Tuning a minibinder against a Bacteroidota sporulation related protein

A lone tyrosine sits on a strand of the target site, in a surface otherwise built largely from helices bearing a mix of nonpolar, polar and charged side chains. The target is a sporulation related protein from Bacteroidota, and its partner is a helical minibinder of 90 residues.

Target sequence: MNRFQFKNIIFTLVLSCMFSTFLKAQTGQATINQDARITQLVDLHSKMILADKLSDRYKIQLFSGDATTASSTLKKYRNRVGTWSSSIKHETPNYKVWVGNFRNKLEAERALIDIRKTFPIAFIFKPAR

Starting binder: SELAREFKRTFYEYARDKGPPALQAIVEELQREVDEIRSSGISLVQKIRRVPRTEQRLYRKTREFAKTHNPTLARLLRSLVKQELDELLQ

A model of the two together, with the target as the first chain:
């Protein structure tokens, strides 16, 4: 085996390894050091926010105040009406009882007529951001 | 929603596989609290009293996490905490 040819092969392999390391350092991808799932999470989170904003949905508020009354209000709604979805929203210092997820005001107004038979102070609103 | 489910799944996978220890600790506390509440059979009144205290505690820990870690990840963590705790109150 020729010593001169063996040295050229080793030298070529060493240069190739150095180029690979150099190319890796030049890309900038390593300097960002961001897991692809963080990027996916950012995208999913942005889509969730946009979907909420574009839905532009009306809700009906039954109550705003203390936790105990909010809980009993929600129970009363679910037992006596129950037609539309319902939840409690904590907006410090208050607990709010919200009903429905209406795409237009007419649907919300029709529901409000029925709801006000049991909850006279209920009102339609659109949640702000 | 489908987006919300995918967000949770992806976040928990990230936290498990690559999350810094501070993130993993907060996620484990969140999961422990959620599991306790779901398995306990406690009343809605008890949930309404307990959940806001848990929420404030976890938000405080998320703010401390943001001081020393990626602020984008801290915002995503806050969103995860809110989503999980809101689901308990339905």
């Amino acid at each position: 085996m020729n010593r001169f040819q063996f040295k050229n092969i080793i030298f070529t392999l060493v240069l190739s390894c150095m180029f690979s390391t150099f190319l890796k350092a030049q890309t900038g991808q390593a300097t960002i050091n961001q897991d692809a799932r963080i990027t996916q999470l950012v995208d999913l989170h942005s889509k969730m926010i946009l979907a909420d904003k574009l839905s532009d949905r009306y809700k009906i508020q039954l109550f705003s105040g203390d936790a105990t009354t909010a809980s009993s209000t929600l129970k009363k709604y679910r037992n006596r009406v129950g037609t539309w979805s319902s939840s409690i929203k904590h907006e410090t210092p208050n607990y709010k009882v919200w009903v429905g997820n209406f795409r237009n005001k007419l649907e919300a107004e029709r529901a409000l007529i029925d709801i006000r038979k049991t909850f006279p102070i209920a009102f339609i609103f659109k949640p702000a951001r | 929603s489908e987006l919300a489910r995918e967000f949770k799944r992806t976040f928990y996978e990230y936290a498990r596989d690559k999350g810094p220890p501070a993130l993993q600790a907060i996620v484990e506390e969140l999961q422990r609290e959620v599991d306790e509440i779901r398995s306990s059979g406690i009343s809605l009144v008890q949930k309404i009293r307990r959940v806001p205290r848990t929420e404030q505690r976890l938000y405080r820990k998320t703010r401390e996490f943001a001081k020393t870690h990626n602020p984008t990840l801290a915002r995503l963590l806050r969103s995860l905490v809110k989503q999980e705790l809101d689901e308990l109150l339905q």

Every binding outcome here comes from scoring the interface of a predicted structure, so neither structures nor outcomes are measured. At the start, binder helices 1 and 4 meet the target helix bearing Arg37 to Met48, while binder helix 3 lies by target Ala67, Ser71, Ile88 and that tyrosine, Tyr95. Each step alters the baseline, the best design so far, and its changes are carried forward only if predicted binding is improved.

Step 1 is V45Q/L76N/S79Y. Binder Val45, on helix 3, touches target Ser71. On helix 4, Leu76 rests against target Leu41, Val42 and His45, and Ser79 hydrogen bonds to that histidine. Predicted binding is reduced, and the variant cannot be placed reliably. A polar asparagine may suit the nonpolar patch badly, though either accompanying change could be responsible.

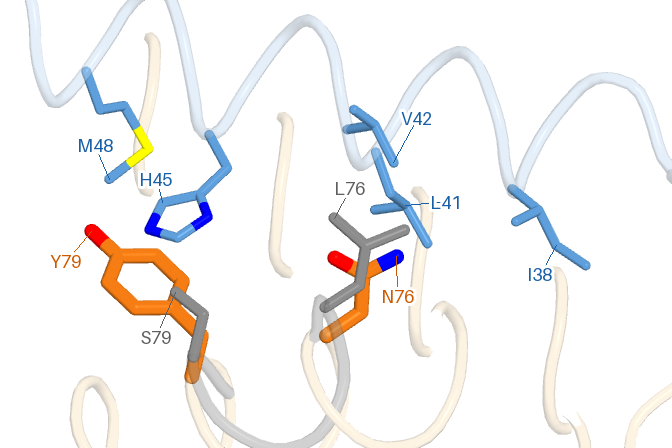
Binder changes L76N and S79Y beside target Leu41, Val42 and His45, with old side chains in gray, new ones in orange and target residues in blue. In every panel, a dashed line is a polar contact in that particular model; the text counts only contacts that most of the models share.

Step 2 makes A4Y/Q90N. Binder Ala4, on helix 1, grazes target Met48, and the terminal Gln90 has a backbone hydrogen bond with target Arg78. Predicted binding is essentially unchanged. Tyr4 leans on target Met48 and hydrogen bonds to target Asp52, while Asn90 gives up the arginine. Gain and loss may cancel, or neither may matter much.

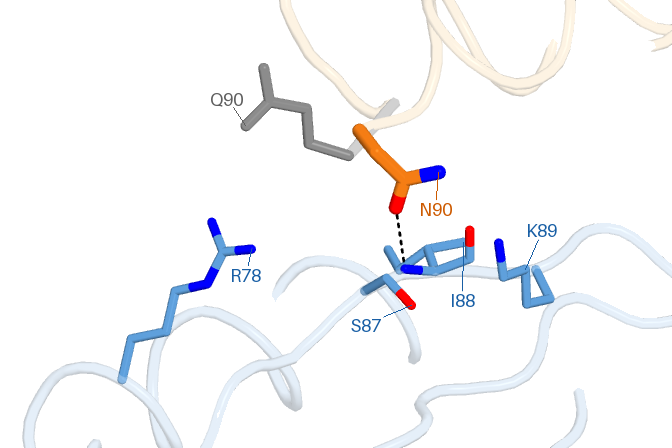
Binder change Q90N near target Arg78, Ser87, Ile88 and Lys89.

Step 3 brings F11R/K18R/E55L. On binder helix 1, Phe11 sits against target Leu41 and Lys18 skims target Asp35 and Arg37. Glu55, on helix 3, just reaches target His90. The variant is a far poorer predicted binder, with no dependable pose. Pressing a charged arginine against a leucine is a plausible cause, but it is not tested alone.

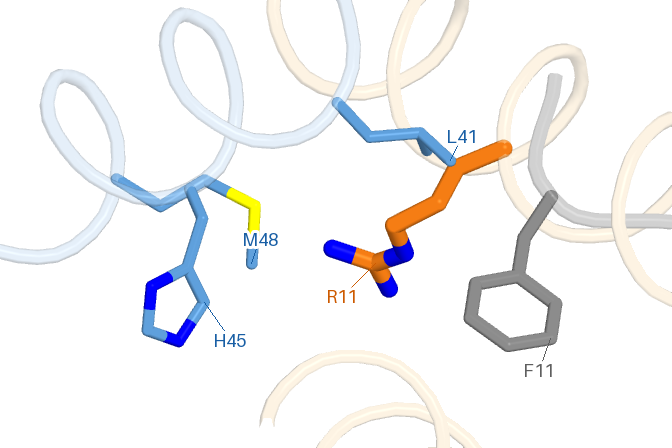
Binder change F11R, overlaid on the baseline pose, with target Leu41, His45 and Met48.

Step 4 tries E6G/F11I on helix 1. Binder Glu6 hydrogen bonds to target Gln40 and touches target Leu44, while Phe11 covers target Leu41. Predicted binding is reduced. Ile11 keeps its partner, but Gly6 makes almost no contact, and helix 3 loses contacts with target Thr68 and Ser71. Glycine may loosen the helix, and isoleucine may fill the space less well than a ring.

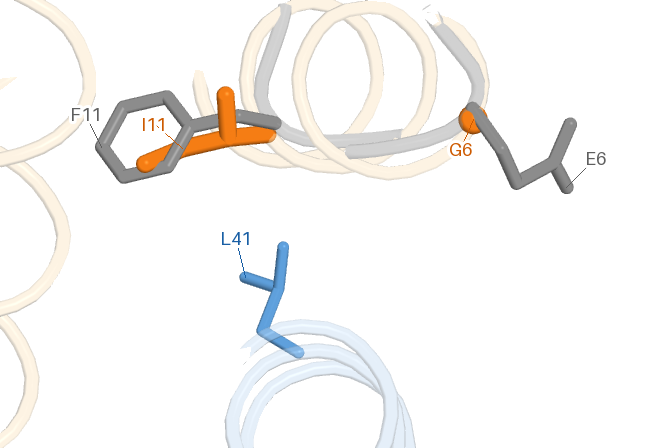
Binder changes E6G and F11I by target Leu41, with the old binder overlaid on the new pose.

Step 5 is F7Q/P52N. Binder Phe7, on helix 1, lies among target Leu41, Leu44, His45 and Met48, and Pro52, on helix 3, meets target His90 and Tyr95. The result is a poorer predicted binder. Gln7 retains only target Leu44 and Met48, while Asn52 hydrogen bonds to His90 but leaves Tyr95. The new bond probably fails to repay the lost nonpolar packing.

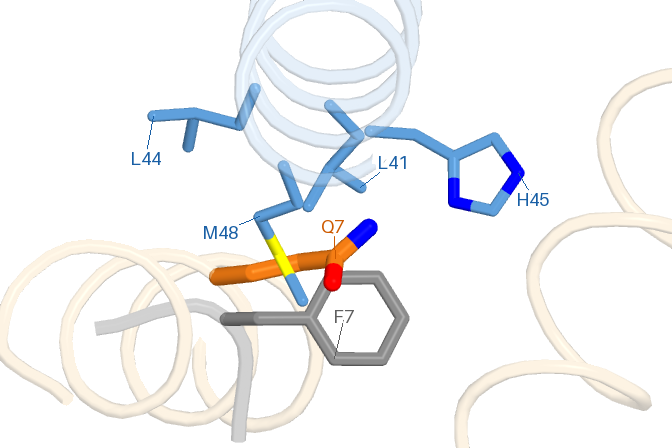
Binder change F7Q among target Leu41, Leu44, His45 and Met48.

Step 6 combines Y14F/D17L/L76F. On binder helix 1, Tyr14 contacts target Asp35, Arg37 and Ile38, and Asp17 forms a salt bridge with that arginine. Binder Leu76 covers target Leu41, Val42 and His45. Predicted binding stays about level. Both phenylalanines keep the old partners, Phe14 adds target Ile32, and Leu17 loses the salt bridge. Neither that bridge nor the tyrosine hydroxyl seems essential.

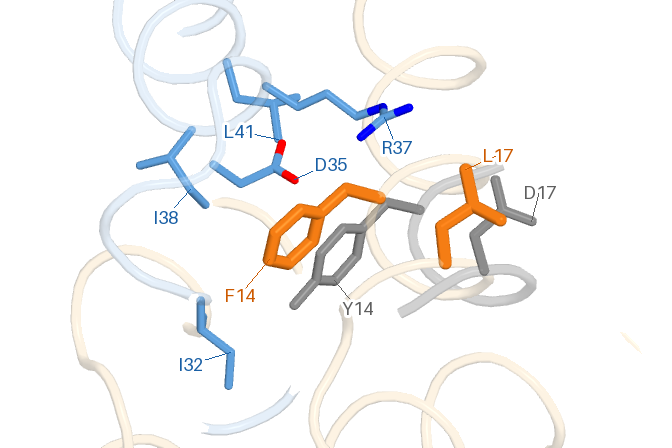
Binder changes Y14F and D17L with target Ile32, Asp35, Arg37 and Ile38.

Step 7, Y14Q/L76F, revisits binder Tyr14, beside target Asp35, Arg37 and Ile38, and binder Leu76, over target Leu41, Val42 and His45. Predicted binding is sharply reduced, and no trustworthy pose emerges. Since Phe76 is tolerated in step 6, suspicion falls on Gln14, which lacks the broad packing face of a ring.

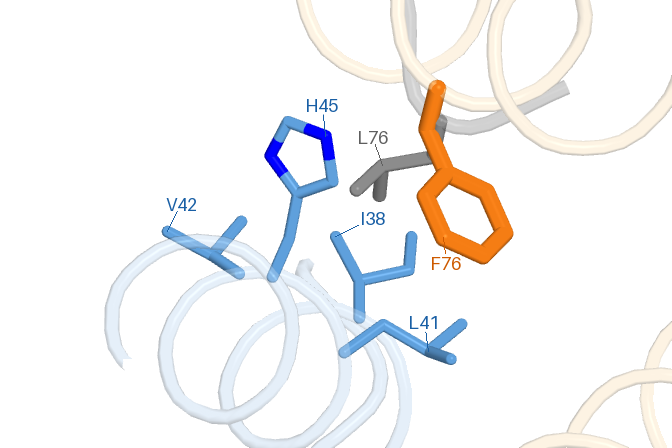
Binder change L76F, overlaid on the baseline pose, with target Ile38, Leu41, Val42 and His45.

Step 8 makes F7Y/L44M/R63E/Q90D. Binder Phe7 occupies the patch around target Leu41, and Gln90 bonds to target Arg78. On helix 3, binder Leu44 touches target Leu74, and Arg63 has no regular partner. Predicted binding is about the same. The pose shifts, however: Asp90 forms a salt bridge with target Arg103, and binder Ile48 meets target Glu107. Similar outcomes can thus conceal different arrangements.

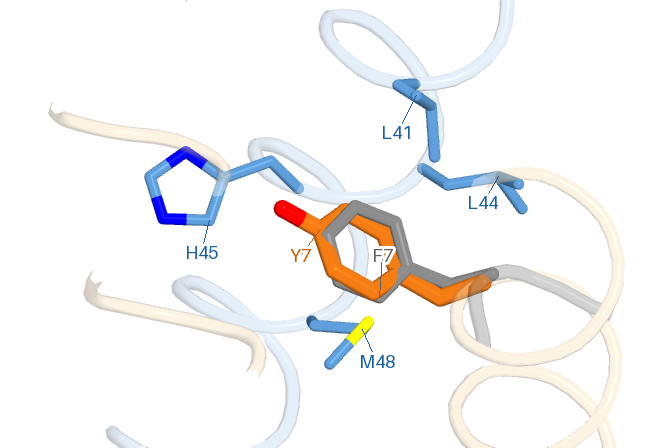
Binder change F7Y with target Leu41, Leu44, His45 and Met48, the old binder overlaid on the new pose.

Step 9 is T10V/L23I/V45L/I48V. Binder Thr10, on helix 1, touches target Arg37, Gln40 and Leu41, while Leu23, on helix 2, has no lasting target contact. On helix 3, Val45 meets target Ser71, and Ile48 meets target Ala67, Ser71, Ile88 and Tyr95. Predicted binding is improved, making this the baseline. Val10 keeps the same neighbours, Leu45 spans target Ala67 and Ser71, and Val48 retains target Ile88 and Tyr95. Binder Arg49 loses its hydrogen bond to target Thr68. Swapping a hydroxyl for a methyl beside target Leu41 may help, as may the redistributed bulk on helix 3.

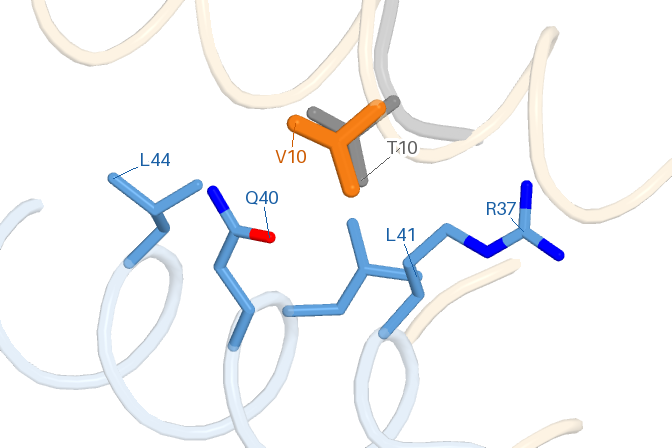
Binder change T10V beside target Arg37, Gln40, Leu41 and Leu44.

Step 10 tries V10R/Y14H. Binder Val10 contacts target Arg37, Gln40 and Leu41, and Tyr14 contacts target Asp35, Arg37 and Ile38. Predicted binding hardly moves. Arg10 now lies against target Leu44, His14 meets target Arg37 and Leu41, and binder Asp17 loses its salt bridge. Histidine may preserve enough of a flat ring, while the flexible arginine finds another resting place.

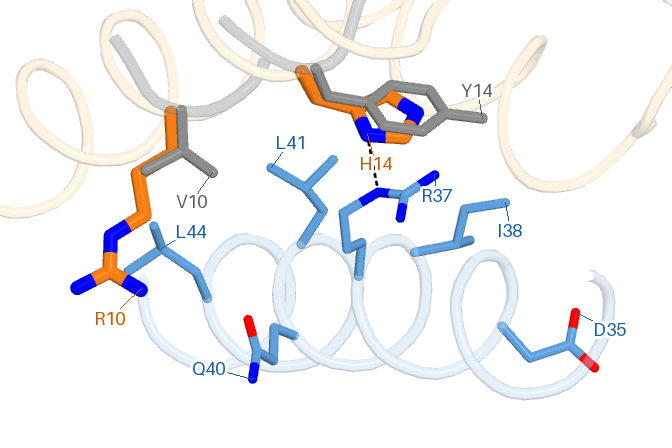
Binder changes V10R and Y14H with target Arg37, Ile38, Leu41 and Leu44.

Step 11 brings Q46E/S79T/L88F. In this baseline, binder Ser79 only brushes target His45 and Met48, and neither Gln46 on helix 3 nor Leu88 on helix 4 holds a target contact. The variant is a better predicted binder and becomes the baseline. Thr79 both hydrogen bonds to target His45 and presses against it, binder Gln83 reaches target Met48, and binder Arg49 regains target Thr68. Threonine's pairing of hydroxyl and methyl is an attractive explanation, although Glu46 and Phe88, still without partners, could act indirectly.

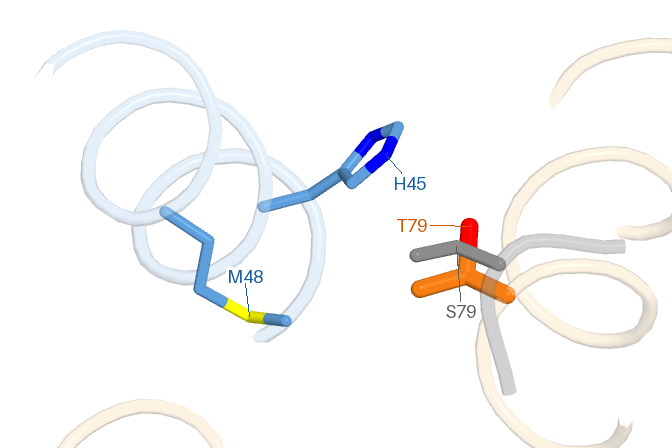
Binder change S79T next to target His45 and Met48.

Step 12 is R49Q/L89Y/Q90D. Binder Arg49 hydrogen bonds to target Thr68, Leu89 on helix 4 pairs backbone to backbone with target Ile88, and Gln90 skims target Arg78, Ser86 and Ser87. Predicted binding is reduced. Tyr89 keeps the backbone bond and adds packing against target Ile88 and His90, Asp90 stays peripheral, and Gln49 loses the bond to Thr68. Helix 3 also sheds packing on target Ala67 and Lys75, which may outweigh the gains.

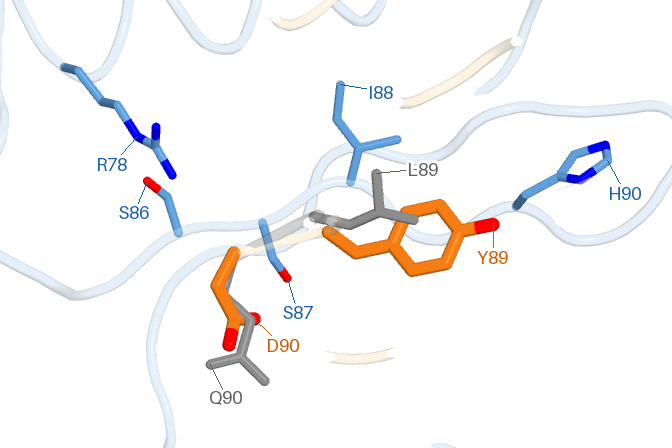
Binder changes L89Y and Q90D near target Arg78, Ile88 and His90.

Step 13 makes K18Y/L45W. Binder Lys18 lightly touches target Asp35 and Arg37, and Leu45 sits on target Ala67 and Ser71. Predicted binding is greatly reduced. The binder shifts, placing Trp45 against target Arg110 and Tyr18 against target Asn33, Gln34 and Arg37, while helix 1 loses several established contacts. Tryptophan may be too large for the leucine's seat.

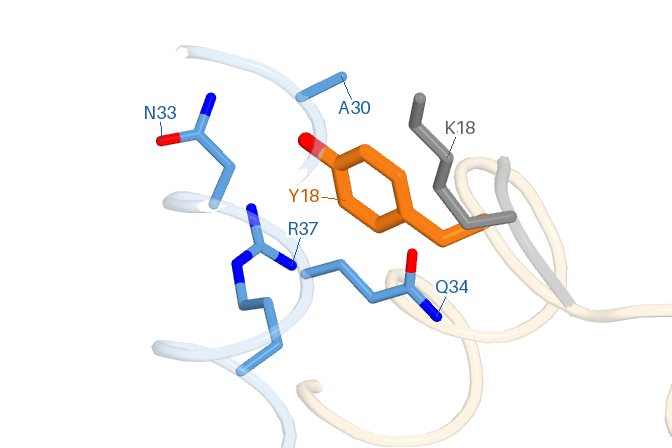
Binder change K18Y with target Asn33, Gln34 and Arg37, the old binder overlaid on the new pose.

Step 14 combines L3M/F7Y/D17E/L45E. On binder helix 1, Leu3 touches target Lys47 and Met48, Phe7 touches target Leu41, Leu44 and Met48, and Asp17 pairs with target Arg37. Binder Leu45 covers target Ala67 and Ser71. This gives a poorer predicted binder. The helix 1 replacements keep their partners, while Glu45 hydrogen bonds with target Thr68 and Ser71 but leaves Ala67. Stripping water from its charge may cost more than those bonds return.

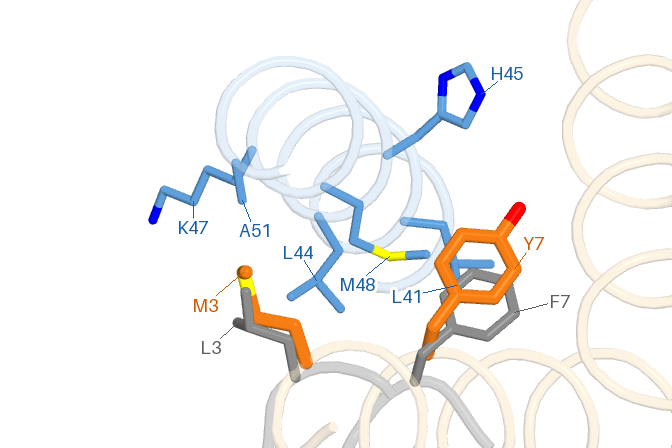
Binder changes F7Y and L3M along target Leu41, Leu44, His45, Lys47 and Met48.

Step 15 tries K8R/E55K. Neither binder Lys8, on helix 1, nor Glu55, on helix 3, has a consistent target contact at this point. Predicted binding is improved, and both changes join the baseline. The new residues make no stable target contact either, and binder Gln83 slips off target Met48. The contacts do not explain this gain.

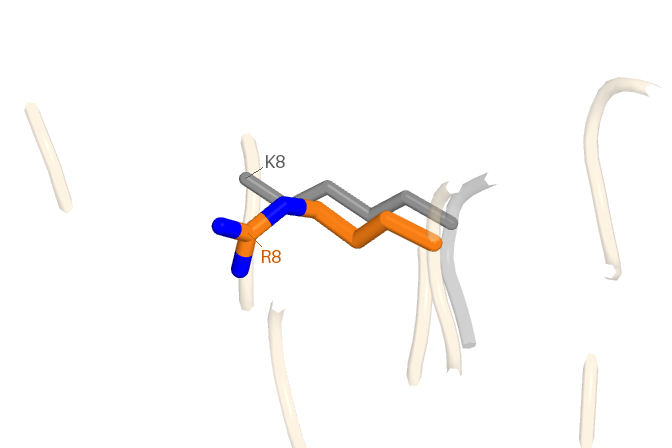
Binder change K8R, with no target residue near enough to draw.

Step 16 is F7N/L44K/L45A. Binder Phe7 lies against target Leu41, Leu44 and Met48. The binder's own Leu44 touches target Ser71, Leu74 and Lys75, and its Leu45 touches target Ala67, Thr68 and Ser71. The variant is a much poorer predicted binder and has no reliable placement. Removing nonpolar bulk from both patches is the likely cause, perhaps compounded by a lysine facing target Lys75.

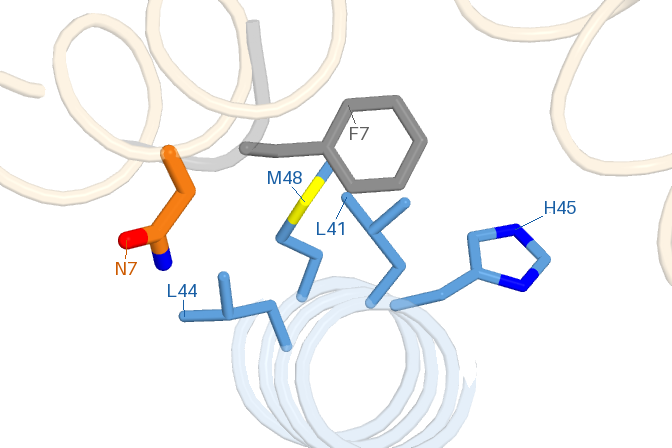
Binder change F7N, overlaid on the baseline pose, with target Leu41, Leu44, His45 and Met48.

Step 17 brings E13G/P20L. Binder Glu13, on helix 1, grazes target Arg37, and Pro20, in the following loop, grazes target Ile32. Predicted binding is strongly reduced. Gly13 makes a backbone hydrogen bond with the arginine, and Leu20 has no regular partner. These contacts explain little, but glycine in a helix and the loss of a loop proline could both unsettle the fold.

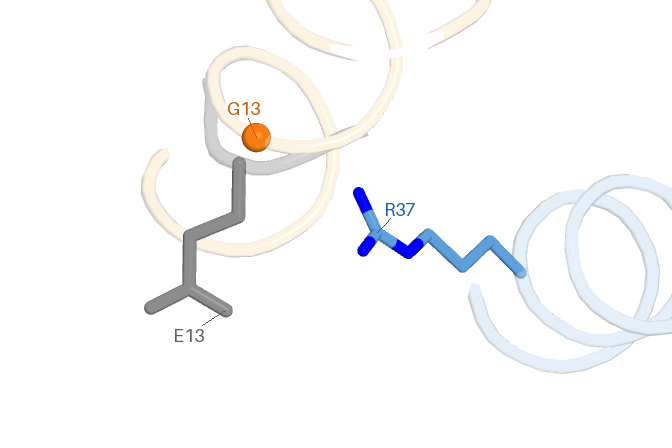
Binder change E13G beside target Arg37.

Step 18 makes F11V/E13Y/D17E/L45S. Binder Phe11 rests on target Leu41, Glu13 brushes target Arg37, Asp17 forms a salt bridge with it, and Leu45 covers target Ala67, Thr68 and Ser71. A far poorer predicted binder results. Val11 still reaches the leucine and Tyr13 leans on the arginine, but Glu17 makes no bridge and Ser45 scarcely meets target Ser71. Shrinking the nonpolar side chains at binder positions 11 and 45 plausibly weakens both patches.

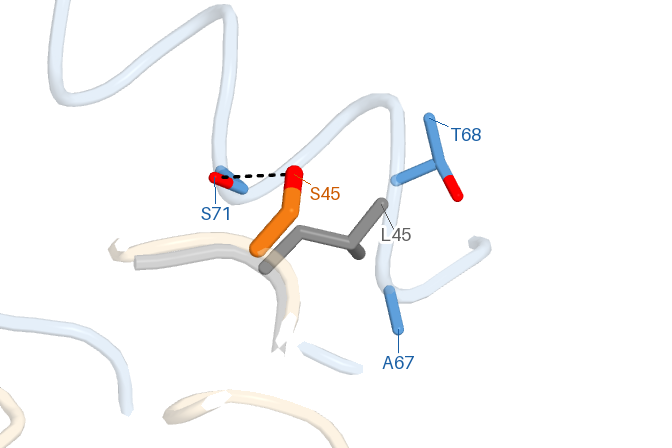
Binder change L45S by target Ala67, Thr68 and Ser71.

Step 19 tries V48F/Q90S. Binder Val48 nestles among target Ala67, Ile88 and Tyr95, and Gln90 has a backbone hydrogen bond with target Arg78. Predicted binding is reduced by a wide margin. Neither new residue holds a target contact, and helix 3 loses further contacts with target Thr68, Ser71 and Leu74. Phenylalanine probably overfills a space that accepts valine or isoleucine.

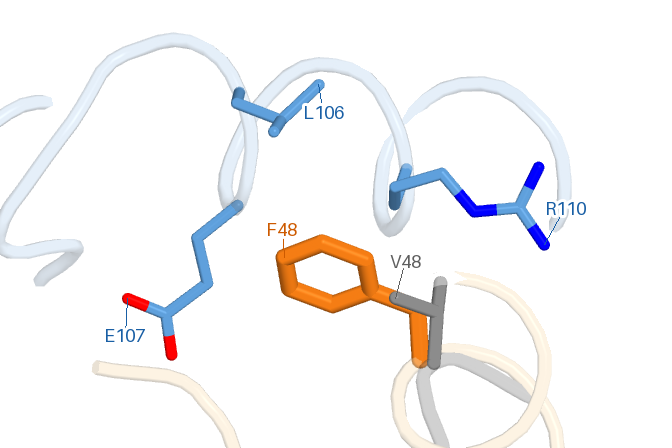
Binder change V48F with target Leu106, Glu107 and Arg110, the old binder overlaid on the new pose.

The best design is the one from step 15, a far better predicted binder than the start, with a confidently modelled interface. It carries K8R/T10V/L23I/V45L/Q46E/I48V/E55K/S79T/L88F.

Final binder: SELAREFRRVFYEYARDKGPPAIQAIVEELQREVDEIRSSGISLLEKVRRVPRTKQRLYRKTREFAKTHNPTLARLLRTLVKQELDEFLQ

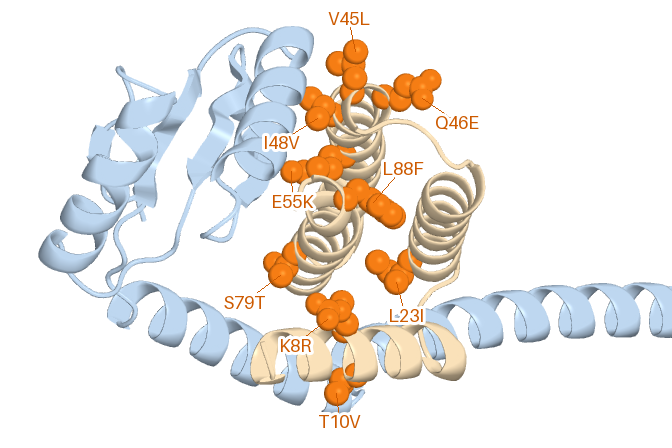
The whole final complex, with the target in pale blue, the binder in pale orange and side chains that differ from the start as orange spheres.

The predictions favor a binder that covers two patches with well-sized nonpolar side chains, though every change comes in a group, so single-position preferences remain inferences. Along the target helix around Leu41, they favor phenylalanine at binder positions 7 and 11 and a ring at 14, where tyrosine, phenylalanine and histidine all serve. Valine suits binder position 10, though arginine is tolerated. On binder helix 4, leucine or phenylalanine fits at 76, and threonine at 79 offers target His45 both packing and a hydrogen bond.

At the patch around target Ala67, Ser71 and Tyr95, the predictions favor leucines at binder positions 44 and 45, a compact branched residue at 48, and retaining Arg49 and Pro52. The salt bridge to target Arg37 appears dispensable. The binder features to avoid are those that accompany reduced predicted binding: polar amides at 7, 14 or 76, smaller or charged residues at 11, polar, tiny or very bulky residues at 45, a large ring at 48, and glycine within helix 1.